The starting design was a 91-residue minibinder set against BolA-like protein 3 from Paramecium, of which the sequence shown may be a single domain.

Target sequence: MLRKLFFSFSQDIEKVMADKLTQVLKATKVEVIDTSGGCGSMYRLEIESPEFQGKSKVKQHQMVVDALKAELAGAHGYSIKTNIPK

Starting binder sequence: QNNFNARGMSKFEVMKHIFAVAFFAQEAYDKSTSERERIEARKIMRYLSEISRKGRFDKEELIRRLSRALRYTKSEDLKEALRLFIKALKQ

In silico complex, binder last:
Amino acid sequence: MLRKLFFSFSQDIEKVMADKLTQVLKATKVEVIDTSGGCGSMYRLEIESPEFQGKSKVKQHQMVVDALKAELAGAHGYSIKTNIPK
Amino acid sequence: QNNFNARGMSKFEVMKHIFAVAFFAQEAYDKSTSERERIEARKIMRYLSEISRKGRFDKEELIRRLSRALRYTKSEDLKEALRLFIKALKQ
């Protein structure tokens, strides 16, 4: 019961984050995974966006974090991988 | 000692920089062939973990430690992350 509810909530926030990255960064590929078992405290993010072109890796990371400020404010950690579309 | 909010930066902003430096320090550690670079990358990662757990830091000590890591790394990504954090702390 609680695990199913936790999983359902996790899927909603992952979709919210992915949709926001798609809209804000015009991302062409987005993967958002709650790696804390649905608790919302740890995330793995992978984003491919043309908006990263001409930006350093550090700037690309910060663009992602800034786009998700509300969603990541309570996180204890996150790992972000950024790619430029070919 | 000062908490994260007393420095003119929100906790979110401080943690954003901490996570960036830690991420690129780990990457630099993994790619480095220099023992000195690896030692210094590990030192800054450990220090950032410590202040994250404590929720507070001495501003001057943090700047000094970031500056030391900056002197020894050959990783351009880590250099940029360190410079951005130092700049943010000095505002």
């Amino acid at each position: 019961m609680l695990r199913k509810l936790f999983f359902s909530f996790s899927q909603d926030i992952e979709k919210v984050m992915a949709d926001k990255l798609t809209q804000v960064l015009k991302a062409t590929k987005v993967e958002v995974i709650d790696t804390s078992g649905g608790c919302g405290s740890m995330y793995r993010l992978e984003i491919e966006s043309p908006e990263f072109q001409g930006k350093s890796k550090v700037k690309q990371h910060q663009m992602v974090v800034d786009a998700l400020k509300a969603e990541l404010a309570g996180a204890h950690g996150y790992s972000i991988k950024t790619n430029i579309p070919k | 000692q000062n908490n994260f909010n007393a420095r003119g930066m929100s906790k979110f902003e401080v943690m954003k920089h901490i996570f960036a430096v830690a991420f690129f320090a780990q990457e630099a550690y993994d790619k480095s062939t220099s023992e000195r670079e690896r030692i210094e990358a590990r030192k800054i990662m450990r220090y950032l973990s410590e202040i994250s757990r404590k929720g507070r830091f001495d501003k001057e000590e943090l700047i000094r430690r970031l500056s030391r890591a900056l002197r020894y790394t050959k990783s351009e990504d880590l250099k940029e992350a360190l410079r951005l954090f130092i700049k943010a702390l000095k505002q």

Every structure and effect described here was predicted, and none came from a binding measurement.

The binder met the target with helices 1 and 4. On helix 1, F12 lay against target V65, K69, L72 and A73, while K16 rested on target V65 and formed a salt bridge with target D66. Binder F19 covered target H76, G77 and Y78, and binder F24 sat against target K57, V58 and H61. On helix 4, D77 touched target K57, E80 and A81 both met target V58, and E80 also made a hydrogen bond to target S56.

Each mutant was made from the best design so far, called the reference, and compared with it.

## F24Y

Binder F24, which contacted target K57, V58 and H61, was changed to tyrosine. Predicted binding was greatly reduced, and the mutant could not be placed reliably on the target. Tyrosine differs only by a hydroxyl at the ring tip, so the site may have lacked either room or a hydrogen-bond partner for that group.

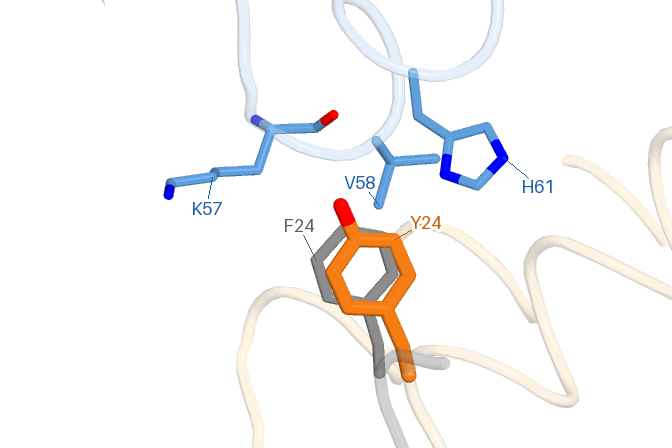
F24Y beside target K57, V58 and H61, with the old side chain in gray, the new one in orange and target residues in blue. These views use one predicted model apiece and draw its polar contacts as dashes; some don't hold up in repeat predictions, and the text doesn't count them.

## K16E

This change reversed the charge of binder K16, the neighbor of target V65 and salt-bridge partner of target D66. The mutant scored below the reference. Glutamate still touched V65, but it brought a negative charge close to D66, probably turning an attraction into a repulsion.

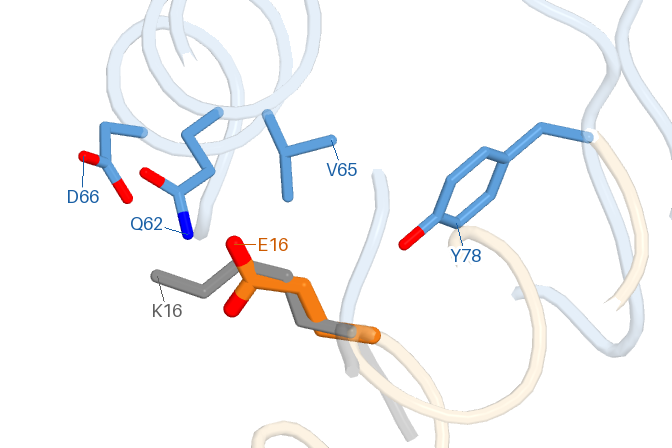
K16E with target Q62, V65, D66 and Y78.

## F12V

Valine replaced binder F12, whose ring spanned target V65, K69, L72 and A73. The change was expected to reduce affinity. Only the contact with K69 remained, which suggested that the short, branched side chain could not reach across the patch.

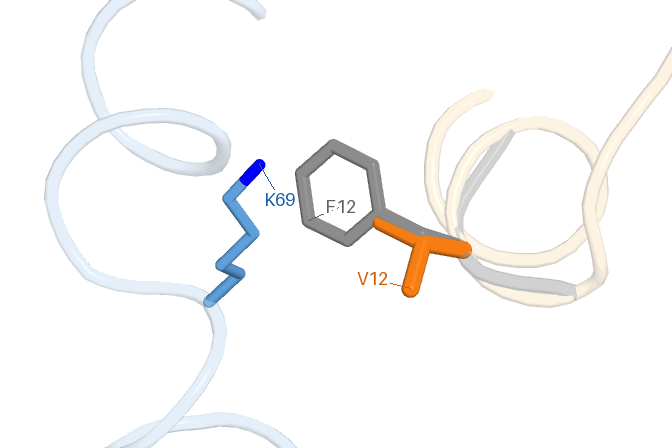
F12V near target K69, with the old binder laid onto the new pose.

## F19W

Binder F19, lying over target H76, G77 and Y78, was enlarged to tryptophan. Predicted binding was essentially unchanged, and phenylalanine stayed. Tryptophan kept a steady contact with Y78 alone. An aromatic ring against that strand residue may have supplied most of what this position contributed.

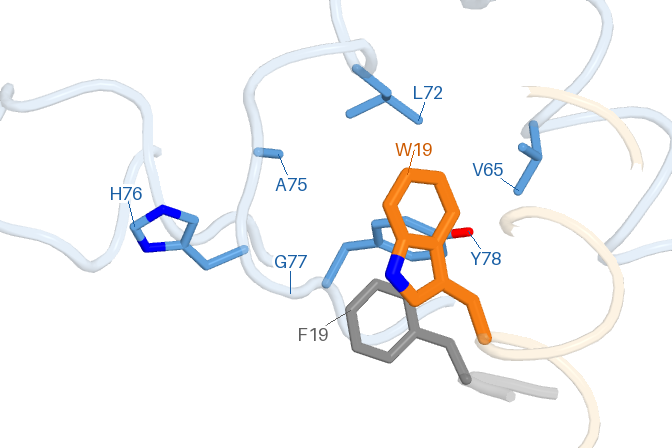
F19W among target V65, L72, A75, H76, G77 and Y78.

## F12L

Leucine was next put in place of binder F12, opposite target V65, K69, L72 and A73. This mutant ranked lower than the reference. Leucine only grazed K69 and A73. Taken with the valine result, this implied that hydrophobic character was not enough, and that the patch favored the reach and broad face of a ring.

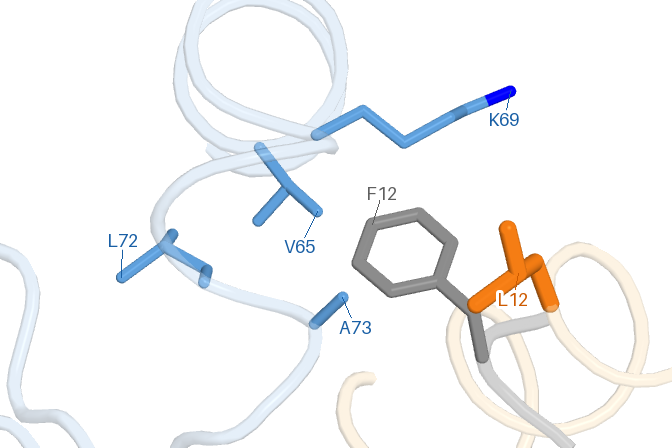
F12L with target V65, K69, L72 and A73.

## R42A

R42, on binder helix 2, had no lasting contact with the target and was shortened to alanine. The mutant scored about level with the reference and was not kept. Alanine also stayed clear of the target, so neither the length nor the charge of this side chain appeared to matter to the interface.

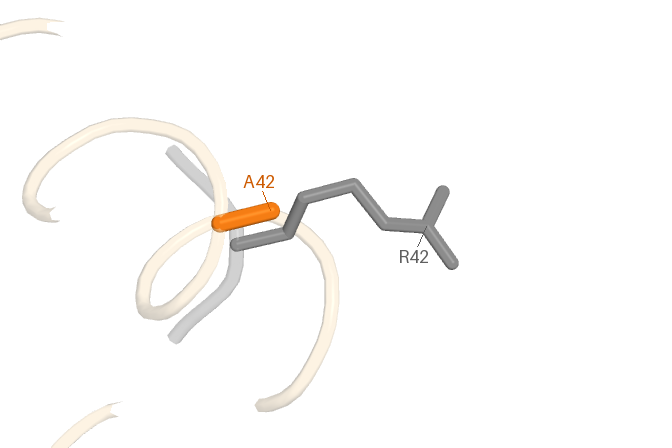
R42A, with no target residue near enough to be drawn.

## E80L

Binder E80, which hydrogen-bonded to target S56 and leaned on target V58, became leucine. The change was predicted to impair binding. Leucine preserved the V58 contact, but its side chain cannot form a hydrogen bond. The added hydrophobicity apparently did not make up for the lost link to S56.

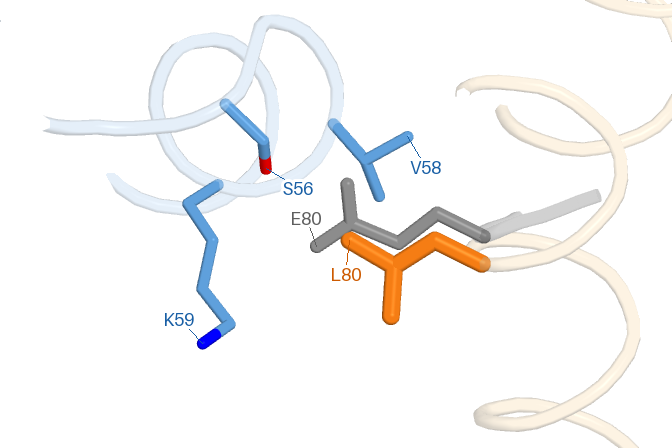
E80L beside target S56, V58 and K59.

## K16Y

Tyrosine took the place of binder K16, which touched target V65 and paired with target D66. Predicted binding was reduced. The ring met target Q62 and V65, but the salt bridge was gone, and binder A81 lost its contact with target V58. The missing charge was a likely cause, perhaps compounded by a shift in how helix 4 sat.

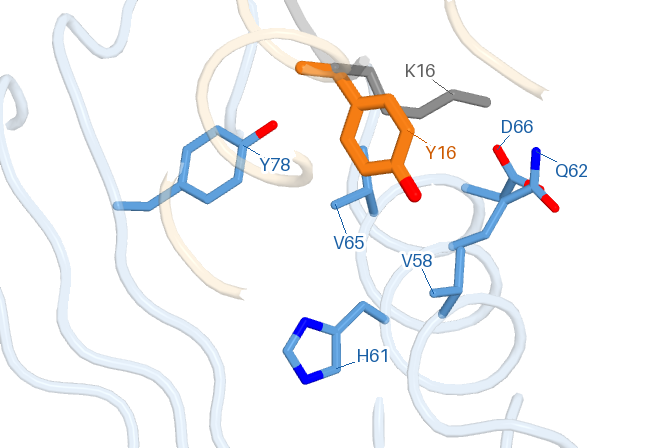
K16Y with target V58, H61, Q62, V65, D66 and Y78.

## D77N

Binder D77, resting against target K57, was changed to its neutral counterpart, asparagine. The two designs ranked about equally, and aspartate was retained. Asparagine made the same contact with K57, suggesting that this interaction depended little on a negative charge, even though the partner was a lysine.

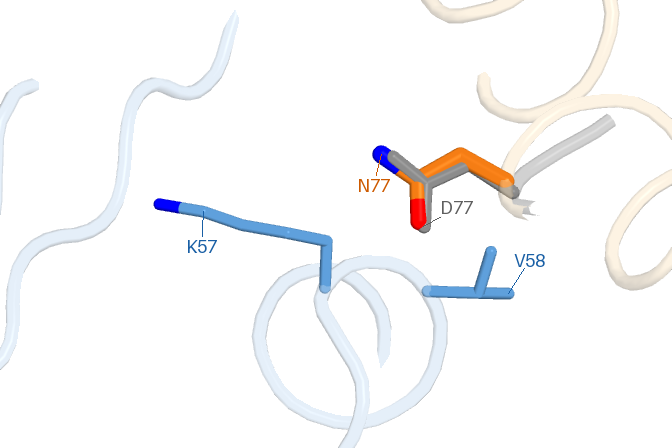
D77N next to target K57 and V58.

## I51V

On binder helix 2, I51 made no consistent contact with the target and was trimmed to valine. No appreciable effect on affinity was expected, and the reference stood. Valine did not engage the target either, and the binder seemed to tolerate the loss of one carbon here.

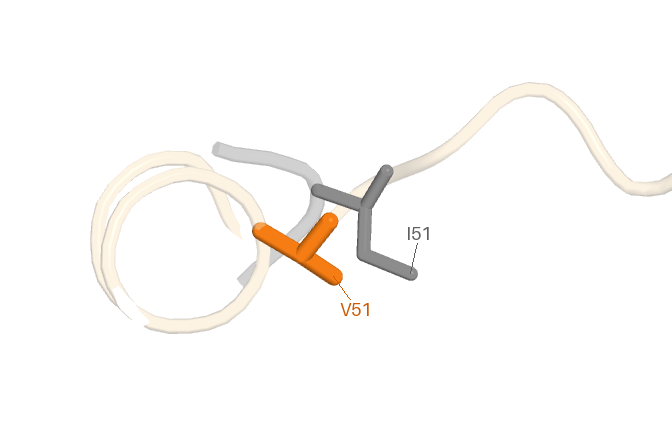
I51V, with no target residue within drawing range.

## K16H

Binder K16, with its contact to target V65 and salt bridge to target D66, was changed to histidine. The mutant scored below the reference. Histidine, shorter and mostly uncharged at neutral pH, touched target Q62 and V65 without pairing with D66. Glutamate, tyrosine and histidine had all kept V65 and lost the salt bridge, which pointed to the charge pair as the feature that mattered.

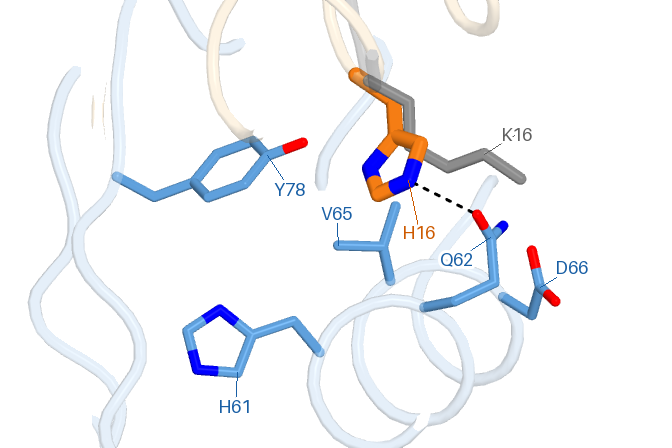
K16H among target H61, Q62, V65, D66 and Y78.

## A81R

Arginine replaced binder A81, whose methyl group lay against target V58. This mutant ranked far lower, and no dependable bound arrangement emerged from which to read its contacts. A plausible explanation was that helix 4 approached the target too closely here to admit a long, charged side chain.

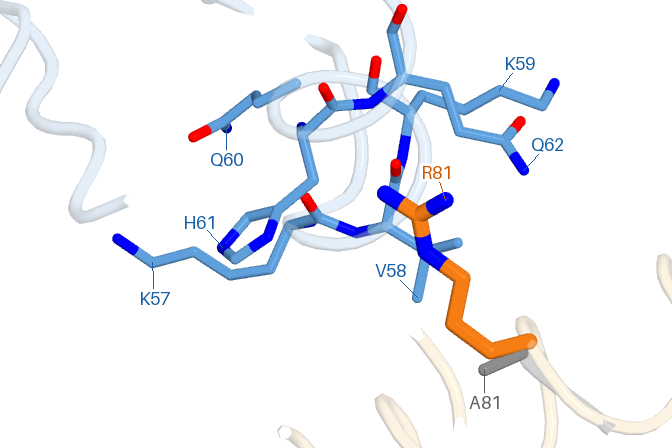
A81R laid onto the earlier design's pose, with target K57, V58, K59, Q60, H61 and Q62.

## A20I

A20, on binder helix 1, had no steady partner on the target and was changed to isoleucine. The change was expected to enhance affinity greatly. Isoleucine reached target H61 and Q62. Position 20 lay one helical turn from both binder K16 and F24, so the larger side chain probably filled a gap between existing contacts. This mutant became the reference.

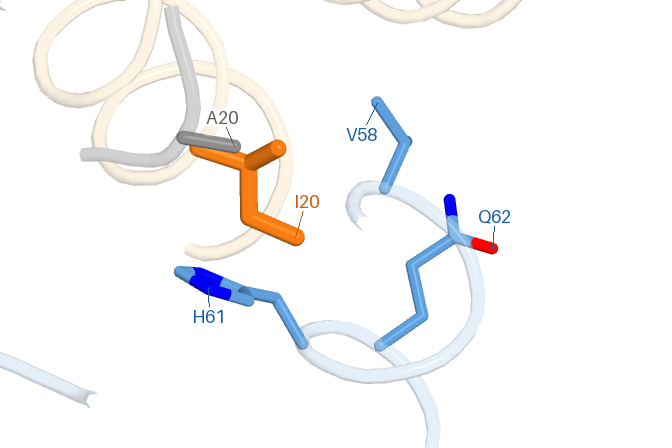
A20I with target V58, H61 and Q62.

## F23N

In the new reference, binder F23 lay against target H61, and it was changed to asparagine. Predicted binding was improved, making A20I+F23N the reference. Asparagine only brushed target H61, S79 and I80, while binder D77 regained a contact with target K57 that had lapsed in the A20I design. Removing the bulky ring may have let the binder settle better, though the light contacts of asparagine did not themselves explain the gain.

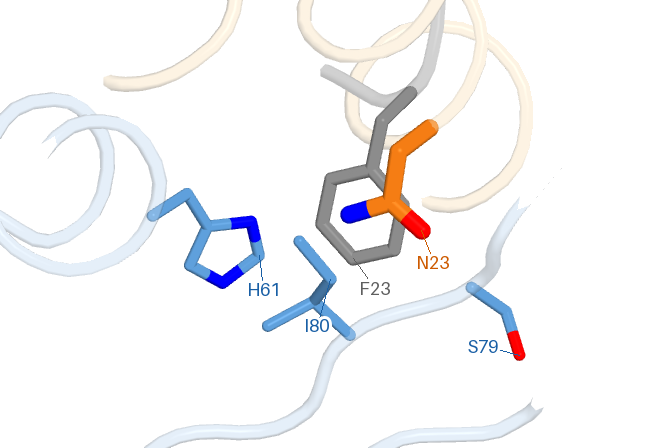
F23N beside target H61, S79 and I80.

## A81V

Binder A81, still in contact with target V58, was enlarged to valine. The mutant ranked lower than the reference. Valine kept the V58 contact, but binder D77 came away from target K57. As with arginine, extra bulk seemed the likely problem, here perhaps propping helix 4 off the surface.

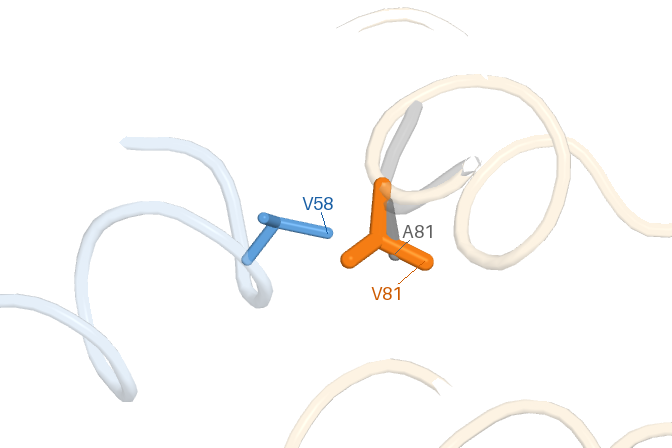
A81V against target V58.

## I20L

Binder I20, which met target H61 and Q62, was exchanged for its isomer, leucine. This change was predicted to impair binding, so isoleucine stayed. Leucine touched the same residues, and the contacts therefore did not account for the difference. Isoleucine branches closer to the backbone and may simply have matched the space better.

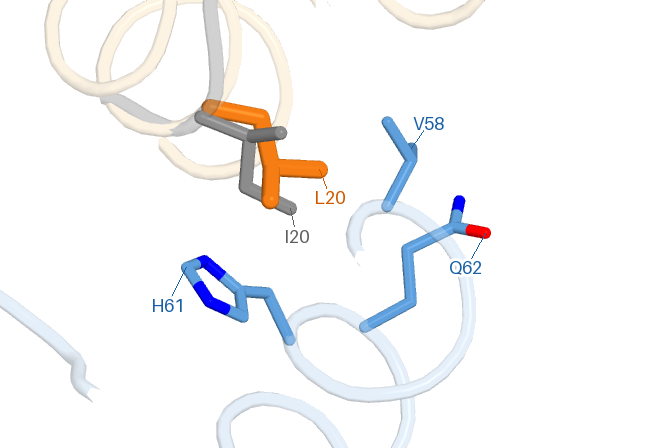
I20L with target V58, H61 and Q62.

## S34D

S34, in a binder loop with no persistent target contact, was changed to aspartate. Predicted binding stayed much the same, and the change was not carried forward. Aspartate found no partner on the target, so its charge was probably too remote to matter.

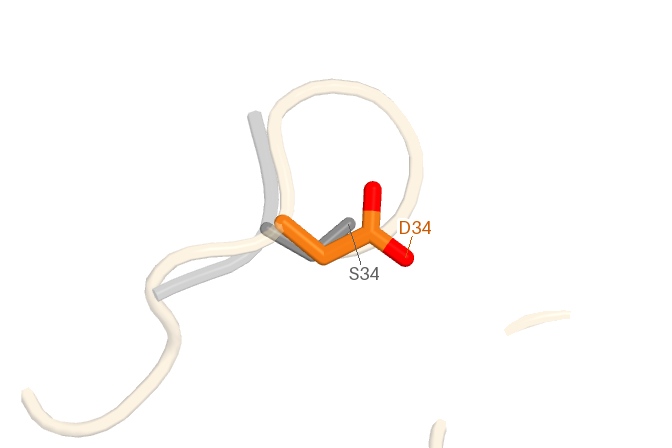
S34D, with no target residue close enough to appear.

## The final design and what the target favored

The best design overall was A20I+F23N. It ranked far higher than the starting design, and its interface was predicted with confidence.

Final binder sequence: QNNFNARGMSKFEVMKHIFIVANFAQEAYDKSTSERERIEARKIMRYLSEISRKGRFDKEELIRRLSRALRYTKSEDLKEALRLFIKALKQ

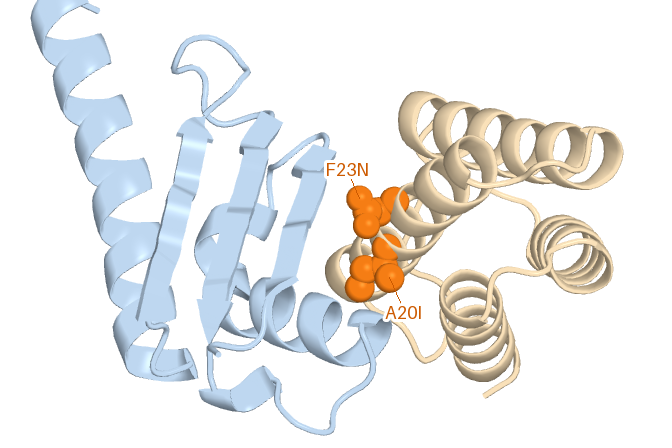
The whole final complex, with the target in pale blue, the binder in pale orange and the changed side chains, I20 and N23, as orange spheres.

The predictions favored a binder that laid a largely hydrophobic face of helix 1 along the target helix running from K57 to A73. On that face they favored phenylalanine at position 12 against target V65 and K69, lysine at 16 to pair with target D66, isoleucine at 20 against target H61 and Q62, and phenylalanine at 24 against target K57, V58 and H61. Binder position 19 accepted either phenylalanine or tryptophan beside target Y78. At position 23, with I20 present, the smaller, polar asparagine was preferred to phenylalanine.

On binder helix 4, the predictions favored glutamate at 80 for its hydrogen bond to target S56 and a small alanine at 81 against target V58. Aspartate and asparagine served about equally at 77, and the changes tried away from the interface, at 34, 42 and 51, made little difference.

The binder changes most to be avoided, by prediction, were a ring hydroxyl at 24 and arginine at 81. Predicted binding also suffered from valine or leucine at 12, loss of the positive charge at 16, leucine in place of isoleucine at 20, leucine at 80, and even the modest bulk of valine at 81.